The target is the large ribosomal subunit protein uL23 from Candidate Phyla bacteria, possibly a single domain of it. The binder is a nanobody of 113 residues. All structures and all effects on binding described here are computed by a structure prediction model; none has been measured in a laboratory.

Target sequence: MFSTTGRYVFRVDRNANKIEVKKAIEKVYDVHVVKVNIANVQGKSRRQGRVMGRTQDWKKAIVTLKQGEKISGLAEGI

Starting design: QVQLQESGGGLVQAGGSLRLSCAASGNIRSILEMGWYRQAPGKEREFVAAIIILGIAAYADSVKGRFTISRDNAKNTVYLQMNSLKPEDTAVYYCASNVGKYWGQGTQVTVSS

Structure prediction before any mutation:
Amino acid sequence: MFSTTGRYVFRVDRNANKIEVKKAIEKVYDVHVVKVNIANVQGKSRRQGRVMGRTQDWKKAIVTLKQGEKISGLAEGI
Amino acid sequence: QVQLQESGGGLVQAGGSLRLSCAASGNIRSILEMGWYRQAPGKEREFVAAIIILGIAAYADSVKGRFTISRDNAKNTVYLQMNSLKPEDTAVYYCASNVGKYWGQGTQVTVSS
Repeated sequence: MFSTTGRYVFRVDRNANKIEVKKAIEKVYDVHVVKVNIANVQGKSRRQGRVMGRTQDWKKAIVTLKQGEKISGLAEGI
Repeated sequence: QVQLQESGGGLVQAGGSLRLSCAASGNIRSILEMGWYRQAPGKEREFVAAIIILGIAAYADSVKGRFTISRDNAKNTVYLQMNSLKPEDTAVYYCASNVGKYWGQGTQVTVSS
């Protein structure tokens, strides 16, 4: 499906910060990253008997590219 | 020049799991990204997952929550853990590096109902 949003979603380590993610994506994919938004993703609830538990939380990075740029081979996430 | 070798494919029942491996050799210092693509009969090759420096990973929507990509830097090997497999996951899975600059030969994954 064609997309014009220029946004890609990556799973990142919980210690990741915006500057590191931007630099890594620009280096690997040779693109210009306009911004990076980091969001925590809450772990899923899981049942163990009558007790609710949760899987580990993780972080995602929503990476916005310069208008007109794409990462070939990756599906846009939003 | 980089050489990639996949392993771990096979036949598995729906709902089952497989772990694919991709070992890199040659000029491994030039590797910035490793990933997996797959091609089912009569379909175009599609992206599955990739991992880059700092452990940053991307996944196709169709595999999120079921597949996990990881890297063992000491062995220069990338893994694709595939859980909750569906017949629709049947394909030849290819390892690639540097966004498709280098490709492995592929490994067949067949998921039976």

Residues are numbered sequentially along each chain, not by an antibody scheme. In the starting model, the nanobody sits against a target strand (Phe10 to Val12), a helix (Glu20 to Tyr29) and a nearby loop at Leu74. CDR2 supplies most of the contacts. Its Ile56 lies among target Phe10, Val12 and Val21, its Ile52 meets Ala24, Val28 and Tyr29, and Ile53 and Leu54 rest on Ala24 and Glu20. The backbone of Ala57 hydrogen-bonds with the backbone of target Arg11, and Ala58 touches Phe10. Around this core, CDR1 residues Leu32 and Glu33 lie on Val28, CDR3 residue Val99 on Tyr29, and framework residue Phe47 on Leu74.

### Trial 1: Glu33His

The replacement is in CDR1, where binder Glu33 rests against target Val28. Histidine exchanges an acidic side chain for an aromatic ring. The variant scores below the parent in the calculation, and the starting design remains the parent. The model gives no reliable placement for His33, so the contacts do not explain the loss.

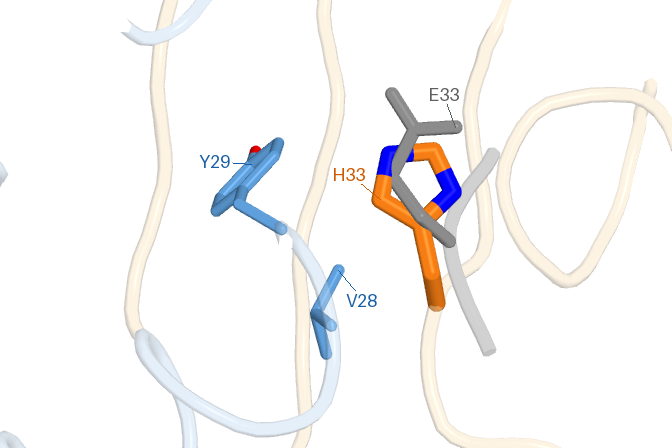
Close-up of Glu33His with target residues Val28 and Tyr29; the old side chain is gray, the new one orange and the target blue. Only one of the repeated predictions is pictured each time, with dashes for its possible hydrogen bonds; a bond that most other predictions lack is treated as absent in the text.

### Trial 2: Ile53Leu/Leu54Phe/Ile56Leu

Three neighboring CDR2 residues change together. In the parent, Ile53 touches target Ala24, Leu54 touches Glu20, and Ile56 sits among Phe10, Val12 and Val21. The modelled interface deteriorates, and the parent is retained. None of the three new side chains is placed with confidence. All remain hydrophobic, so altered shape and the greater bulk of phenylalanine may upset the fit, but the trial cannot say which replacement matters.

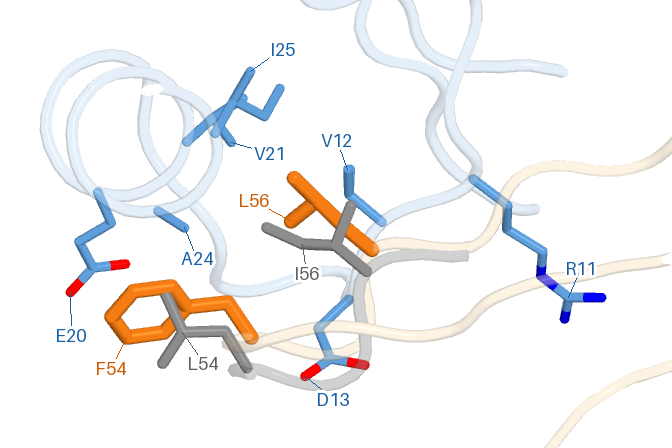
Close-up of Ile56Leu and Leu54Phe, with target residues including Val12, Glu20, Val21 and Ala24.

### Trial 3: Ile56Glu

Here Ile56 changes alone. Its hydrophobic side chain is surrounded by target Phe10, Val12 and Val21, and glutamate brings a negative charge to that spot. The calculation strongly disfavors the replacement, and the parent does not change. Glu56 has no dependable modelled position. The likely reason is that a charged group is poorly suited to such hydrophobic surroundings.

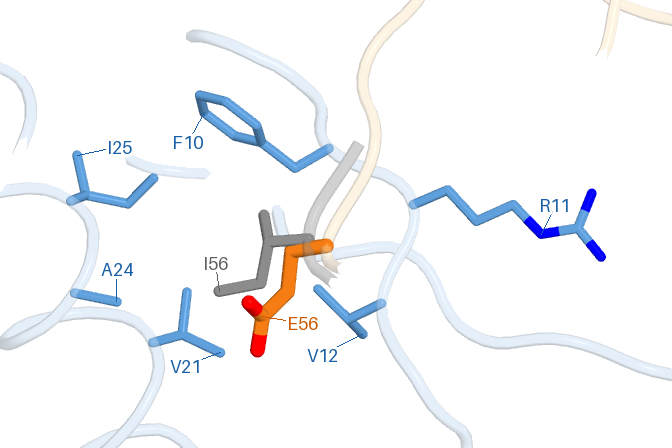
Close-up of Ile56Glu, laid onto the earlier design's pose, with target residues including Phe10, Val12 and Val21.

### Trial 4: Leu32Ile/Ile52Tyr/Ala58Arg

This trial spans CDR1 and CDR2. Leu32 lies on target Val28, Ile52 reaches Ala24, Val28 and Tyr29, and the small Ala58 touches Phe10. Together the replacements are predicted to be severely harmful, so the parent stays in place. The model finds no trustworthy position for any of them. Placing the larger Tyr52 and the long, charged Arg58 where compact hydrophobic residues sat probably causes crowding, though the individual effects cannot be separated.

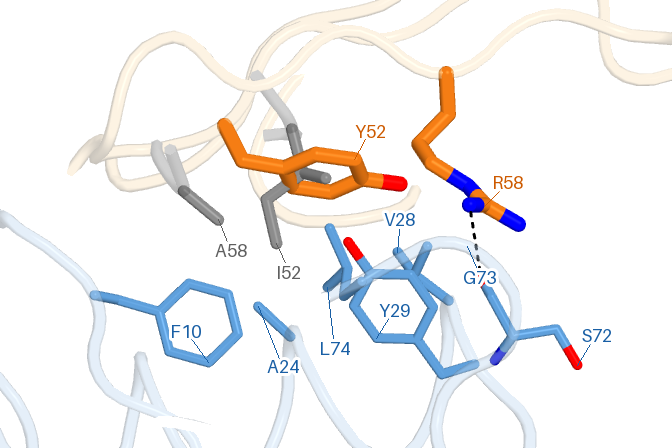
Close-up of Ile52Tyr and Ala58Arg, with target residues including Phe10, Ala24, Val28 and Tyr29.

### Trial 5: Leu32Val/Ile52Thr/Ile56Phe

The parent's Leu32 contacts target Val28, Ile52 contacts Ala24, Val28 and Tyr29, and Ile56 contacts Phe10, Val12 and Val21. Valine shortens the first side chain, threonine makes the second more polar, and phenylalanine enlarges the third. The variant scores far below the parent, which is kept. No new contact is predicted with confidence. Reduced hydrophobicity at 52 and added bulk at 56 are both plausible causes, but the trial does not isolate either.

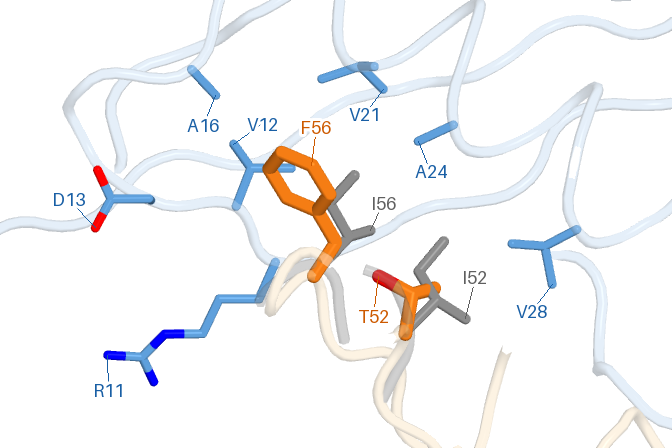
Close-up of Ile56Phe and Ile52Thr, laid onto the earlier design's pose, with target residues including Val12, Val21, Ala24 and Val28.

### Trial 6: Leu32Phe/Ile53Val/Ile56Leu

Each of these replacements exchanges one hydrophobic residue for another. Leu32 starts on target Val28, Ile53 on Ala24, and Ile56 among Phe10, Val12 and Val21. The combination is predicted to be harmful, and the parent carries on unchanged. The model leaves all three new side chains without a settled position. Since hydrophobic character is preserved throughout, size and shape are the likelier issue; which residue is responsible remains open.

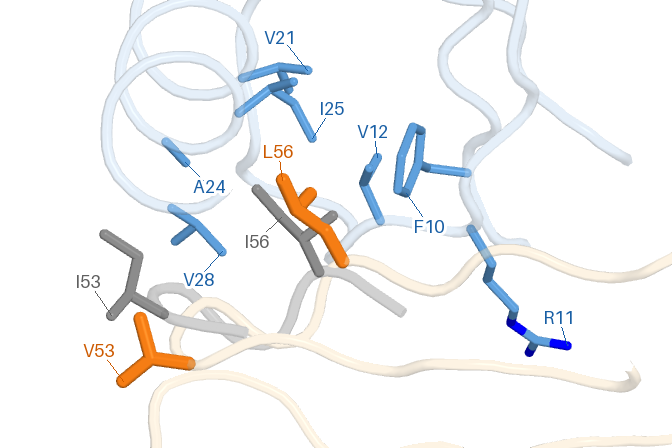
Close-up of Ile56Leu and Ile53Val, with target residues including Phe10, Val12, Val21 and Ala24.

### Trial 7: Leu32Tyr/Ile52Thr/Ile56Tyr

Threonine returns at position 52, where isoleucine touches target Ala24, Val28 and Tyr29. Tyrosine replaces both Leu32, which lies on Val28, and Ile56, which contacts Phe10, Val12 and Val21. The modelled interface deteriorates greatly, and the parent is not replaced. Again, none of the new residues has a confident placement. Tyrosine is larger than isoleucine and carries a polar hydroxyl, which may suit the space around Ile56 poorly, but the other two changes could contribute as well.

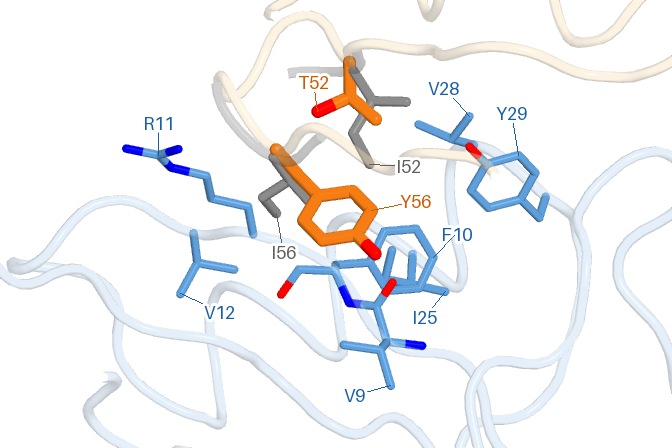
Close-up of Ile56Tyr and Ile52Thr, laid onto the earlier design's pose, with target residues including Phe10, Val12, Val28 and Tyr29.

### Trial 8: Leu32Thr

Position 32 is now tested alone. Leu32 rests on target Val28, and threonine is smaller and more polar. The calculation treats the replacement as essentially neutral, and the parent is kept. Thr32 retains only a slight contact with Val28. That the predicted outcome hardly moves suggests that the leucine contact contributes little here.

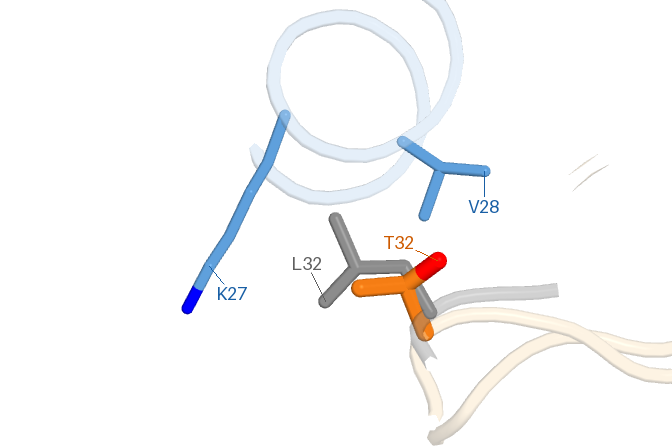
Close-up of Leu32Thr with target residues Lys27 and Val28.

### Trial 9: Ile52Leu

In CDR2, Ile52 contacts target Ala24, Val28 and Tyr29. Leucine has the same size and hydrophobic character but branches differently. The replacement is favored by the calculation, and the Leu52 design becomes the parent. Leu52 keeps Val28 and Tyr29 while exchanging Ala24 for Ile25. The altered branching probably lets a side chain of equal size fit this helix surface better.

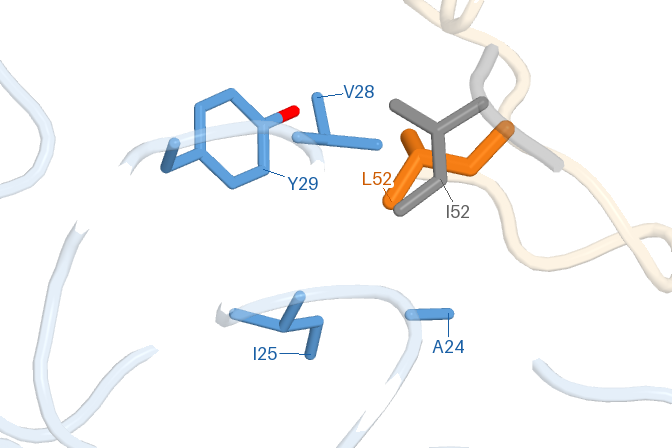
Close-up of Ile52Leu with target residues Ala24, Ile25, Val28 and Tyr29.

### Trial 10: Glu33Asp

Glu33 still lies against target Val28 in the new parent. Aspartate keeps the negative charge on a shorter side chain. The replacement is predicted to be strongly harmful, and the Leu52 design remains the parent. Asp33 is not placed reliably. Its shorter reach may weaken the contact with Val28; keeping the charge is evidently not enough in the model.

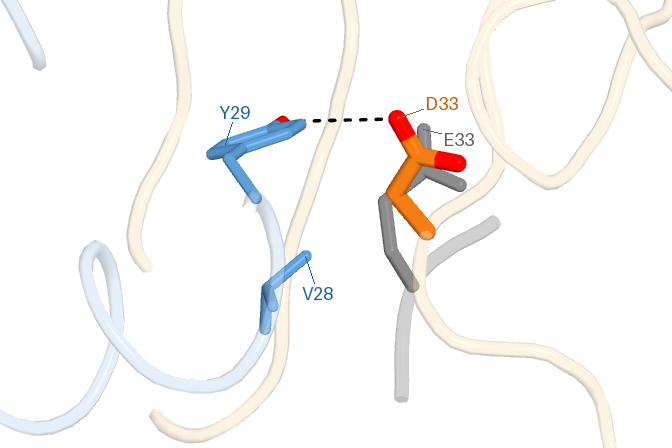
Close-up of Glu33Asp with target residues Val28 and Tyr29.

### Trial 11: Leu32Asn

In this parent, Leu32 touches both Lys27 and Val28 of the target. Asparagine is similar in size but polar. The variant scores level with the parent, which is therefore retained. Asn32 keeps Val28 and loses Lys27. As with threonine, a polar side chain appears to be tolerated, suggesting that this position does not depend on hydrophobicity.

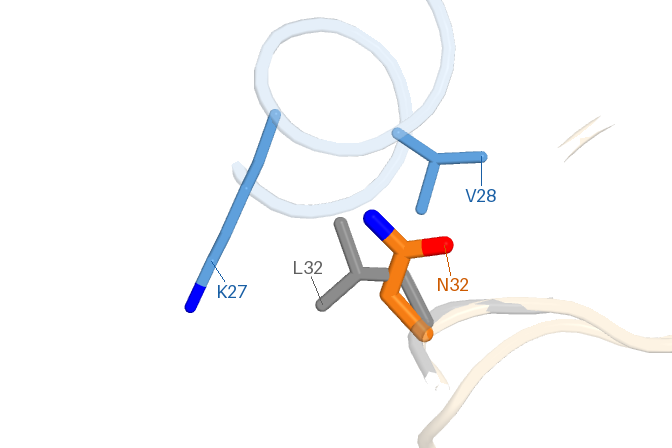
Close-up of Leu32Asn with target residues Lys27 and Val28.

### Trial 12: Leu32His/Glu33Lys/Ile53Phe

Leu32 contacts target Lys27 and Val28, Glu33 contacts Val28, and Ile53 contacts Ala24. The replacements introduce a histidine, a reversal of charge and a larger aromatic ring. Together they are strongly disfavored by the calculation, and the parent stands. All three new side chains lack a confident position. Lys33 brings positive charge close to target Lys27, which may cause repulsion, while Phe53 adds bulk; the trial does not apportion the loss.

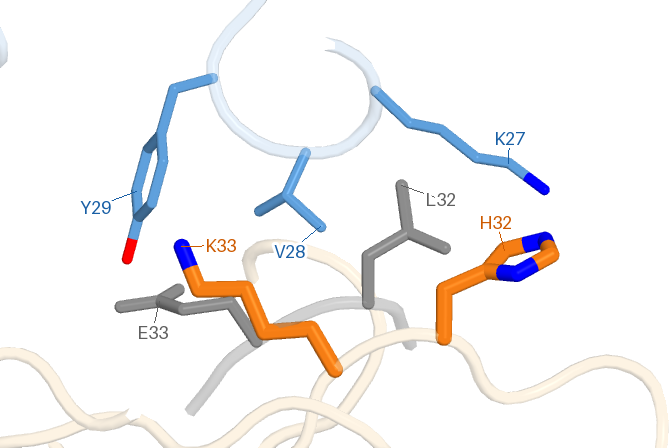
Close-up of Glu33Lys and Leu32His with target residues Lys27, Val28 and Tyr29.

### Trial 13: Gly55Asn

Gly55, in CDR2, has only marginal contact with target Arg11 and Asp13. Asparagine adds a polar side chain where there was none. The modelled interface improves, and the design with Leu52 and Asn55 becomes the parent. The new contacts are still slight, now extending to Val12 as well as Arg11 and Asp13. A polar side chain beside charged Asp13 is a reasonable match, although such light contacts explain the gain only in part.

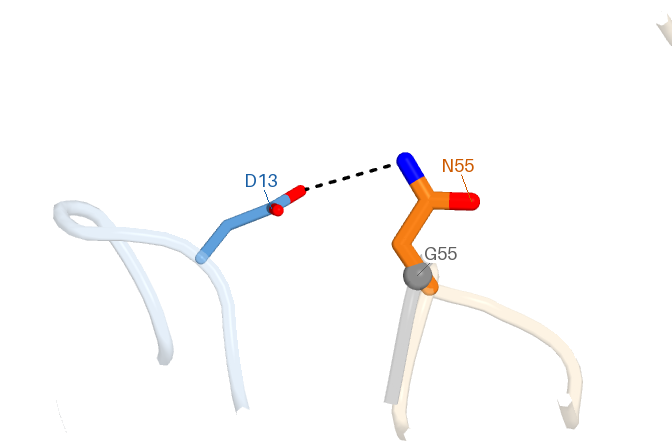
Close-up of Gly55Asn with target residue Asp13.

### Trial 14: Leu32Asp/Asn55Ser/Val99Ala

Leu32 now touches target Lys27, Asn55 lightly meets Arg11, Val12 and Asp13, and Val99 in CDR3 lies on Tyr29. All three receive smaller side chains, one of them acidic. The variant scores far below the parent, which is kept. Yet Asp32 still contacts Lys27 and forms a salt bridge with it, and Ala99 remains on Tyr29. Ser55 retains only a faint contact with Arg11. The predicted salt bridge evidently does not offset the rest, and smaller side chains at 55 and 99 may be to blame, singly or together.

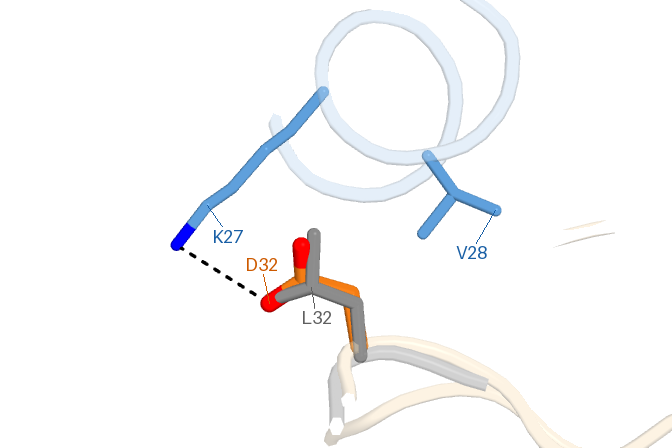
Close-up of Leu32Asp with target residues Lys27 and Val28.

### Trial 15: Glu33His/Ala57Ile/Val99Ile

Glu33 contacts target Val28, Ala57 pairs with Arg11 through its backbone, and Val99 lies on Tyr29. Histidine is introduced at 33 and larger hydrophobic residues at 57 and 99. The combination is predicted to be helpful, and this design becomes the parent. His33 reaches Val28 and Tyr29, Ile99 meets Tyr29 and Gly73, and Ile57 preserves the backbone hydrogen bond. The unchanged Ile53 also gains Val28. Greater hydrophobic and aromatic contact probably helps, but the credit belongs to the set, especially as Glu33His alone scored worse in the starting design.

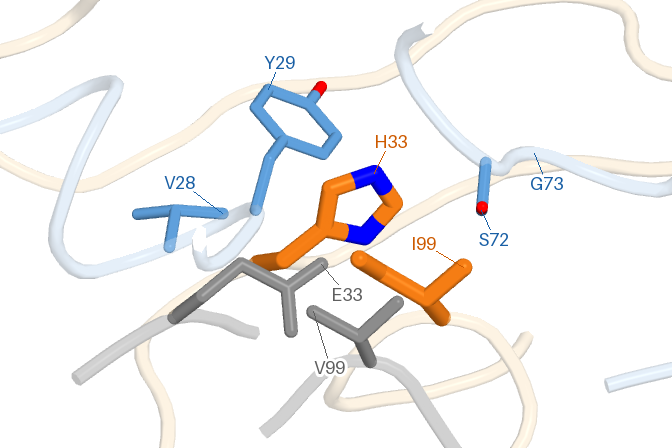
Close-up of Val99Ile and Glu33His with target residues Val28, Tyr29, Ser72 and Gly73.

### Trial 16: Leu32Lys

Leu32 rests on target Lys27. Lysine places a second positive charge beside it. The calculation finds no meaningful difference, and the parent is unchanged. Lys32 still contacts Lys27, perhaps because its long hydrocarbon portion can stand in for leucine.

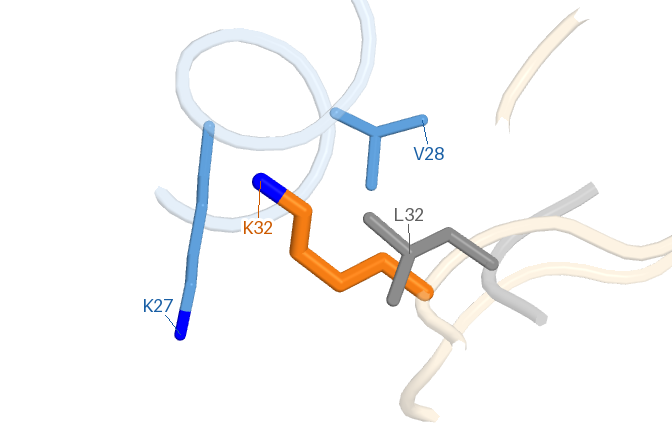
Close-up of Leu32Lys with target residues Lys27 and Val28.

### Trial 17: Ile53Leu/Asn55Thr/Gly100Phe

In the current parent, Ile53 contacts target Ala24 and Val28, and Asn55 now hydrogen-bonds to Asp13. Gly100, in CDR3, has no steady contact with the target. The three replacements together are predicted to be highly harmful, and the parent is retained. None of the new side chains has a reliable position. Losing asparagine's amide at 55 and adding a large ring at 100 are both possible causes, which this trial cannot separate.

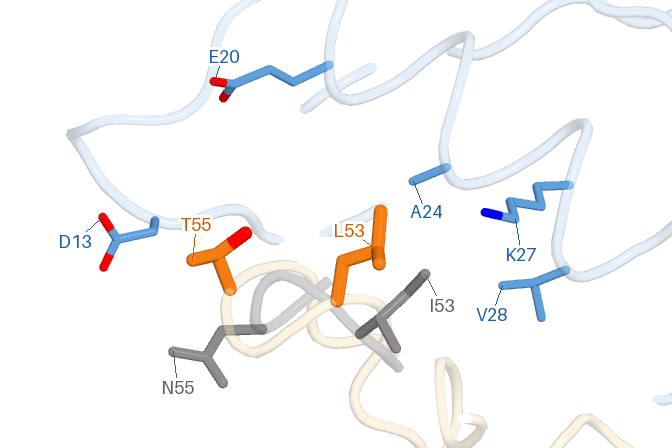
Close-up of Asn55Thr and Ile53Leu, with target residues including Asp13, Ala24 and Val28.

### Final design

The best design is the one from trial 15. It carries Glu33His, Ile52Leu, Gly55Asn, Ala57Ile and Val99Ile, and it scores far above the starting design, with a confidently predicted interface.

Final design: QVQLQESGGGLVQAGGSLRLSCAASGNIRSILHMGWYRQAPGKEREFVAAILILNIIAYADSVKGRFTISRDNAKNTVYLQMNSLKPEDTAVYYCASNIGKYWGQGTQVTVSS

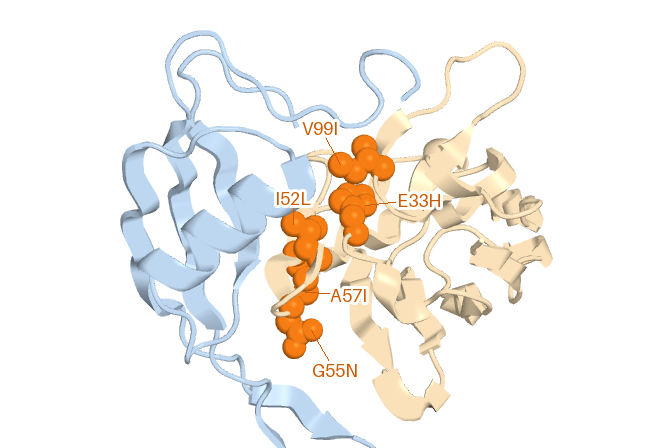
The whole final complex, with the target in pale blue, the binder in pale orange and the side chains that differ from the start as orange spheres.

### What this target wants from a binder

The predictions favor a hydrophobic CDR2 set against the target's strand and helix. Position 56 carries much of this: isoleucine sits among Phe10, Val12, Val21 and Ile25, and glutamate there is strongly disfavored. Leucine, phenylalanine and tyrosine also fail at 56, though only in combinations. At 52, leucine is the clear preference, while threonine and tyrosine appear only in losing sets. Isoleucine at 53 is best left alone, since every set that changes it scores worse.

At 55, asparagine suits the surroundings of Asp13; serine and threonine there accompany losses. At 99, isoleucine belongs to a favorable set and alanine to an unfavorable one, which hints that bulk beside Tyr29 is useful. Isoleucine is accepted at 57, where the backbone bond to Arg11 persists.

Position 33 depends on context: histidine is favored only alongside the later changes, and aspartate is clearly harmful. Position 32 is permissive, with threonine, asparagine and lysine all roughly neutral when tested alone, so it is a sensible place to adjust other properties. The main things to avoid are charge in the hydrophobic center and several simultaneous changes to the CDR2 core.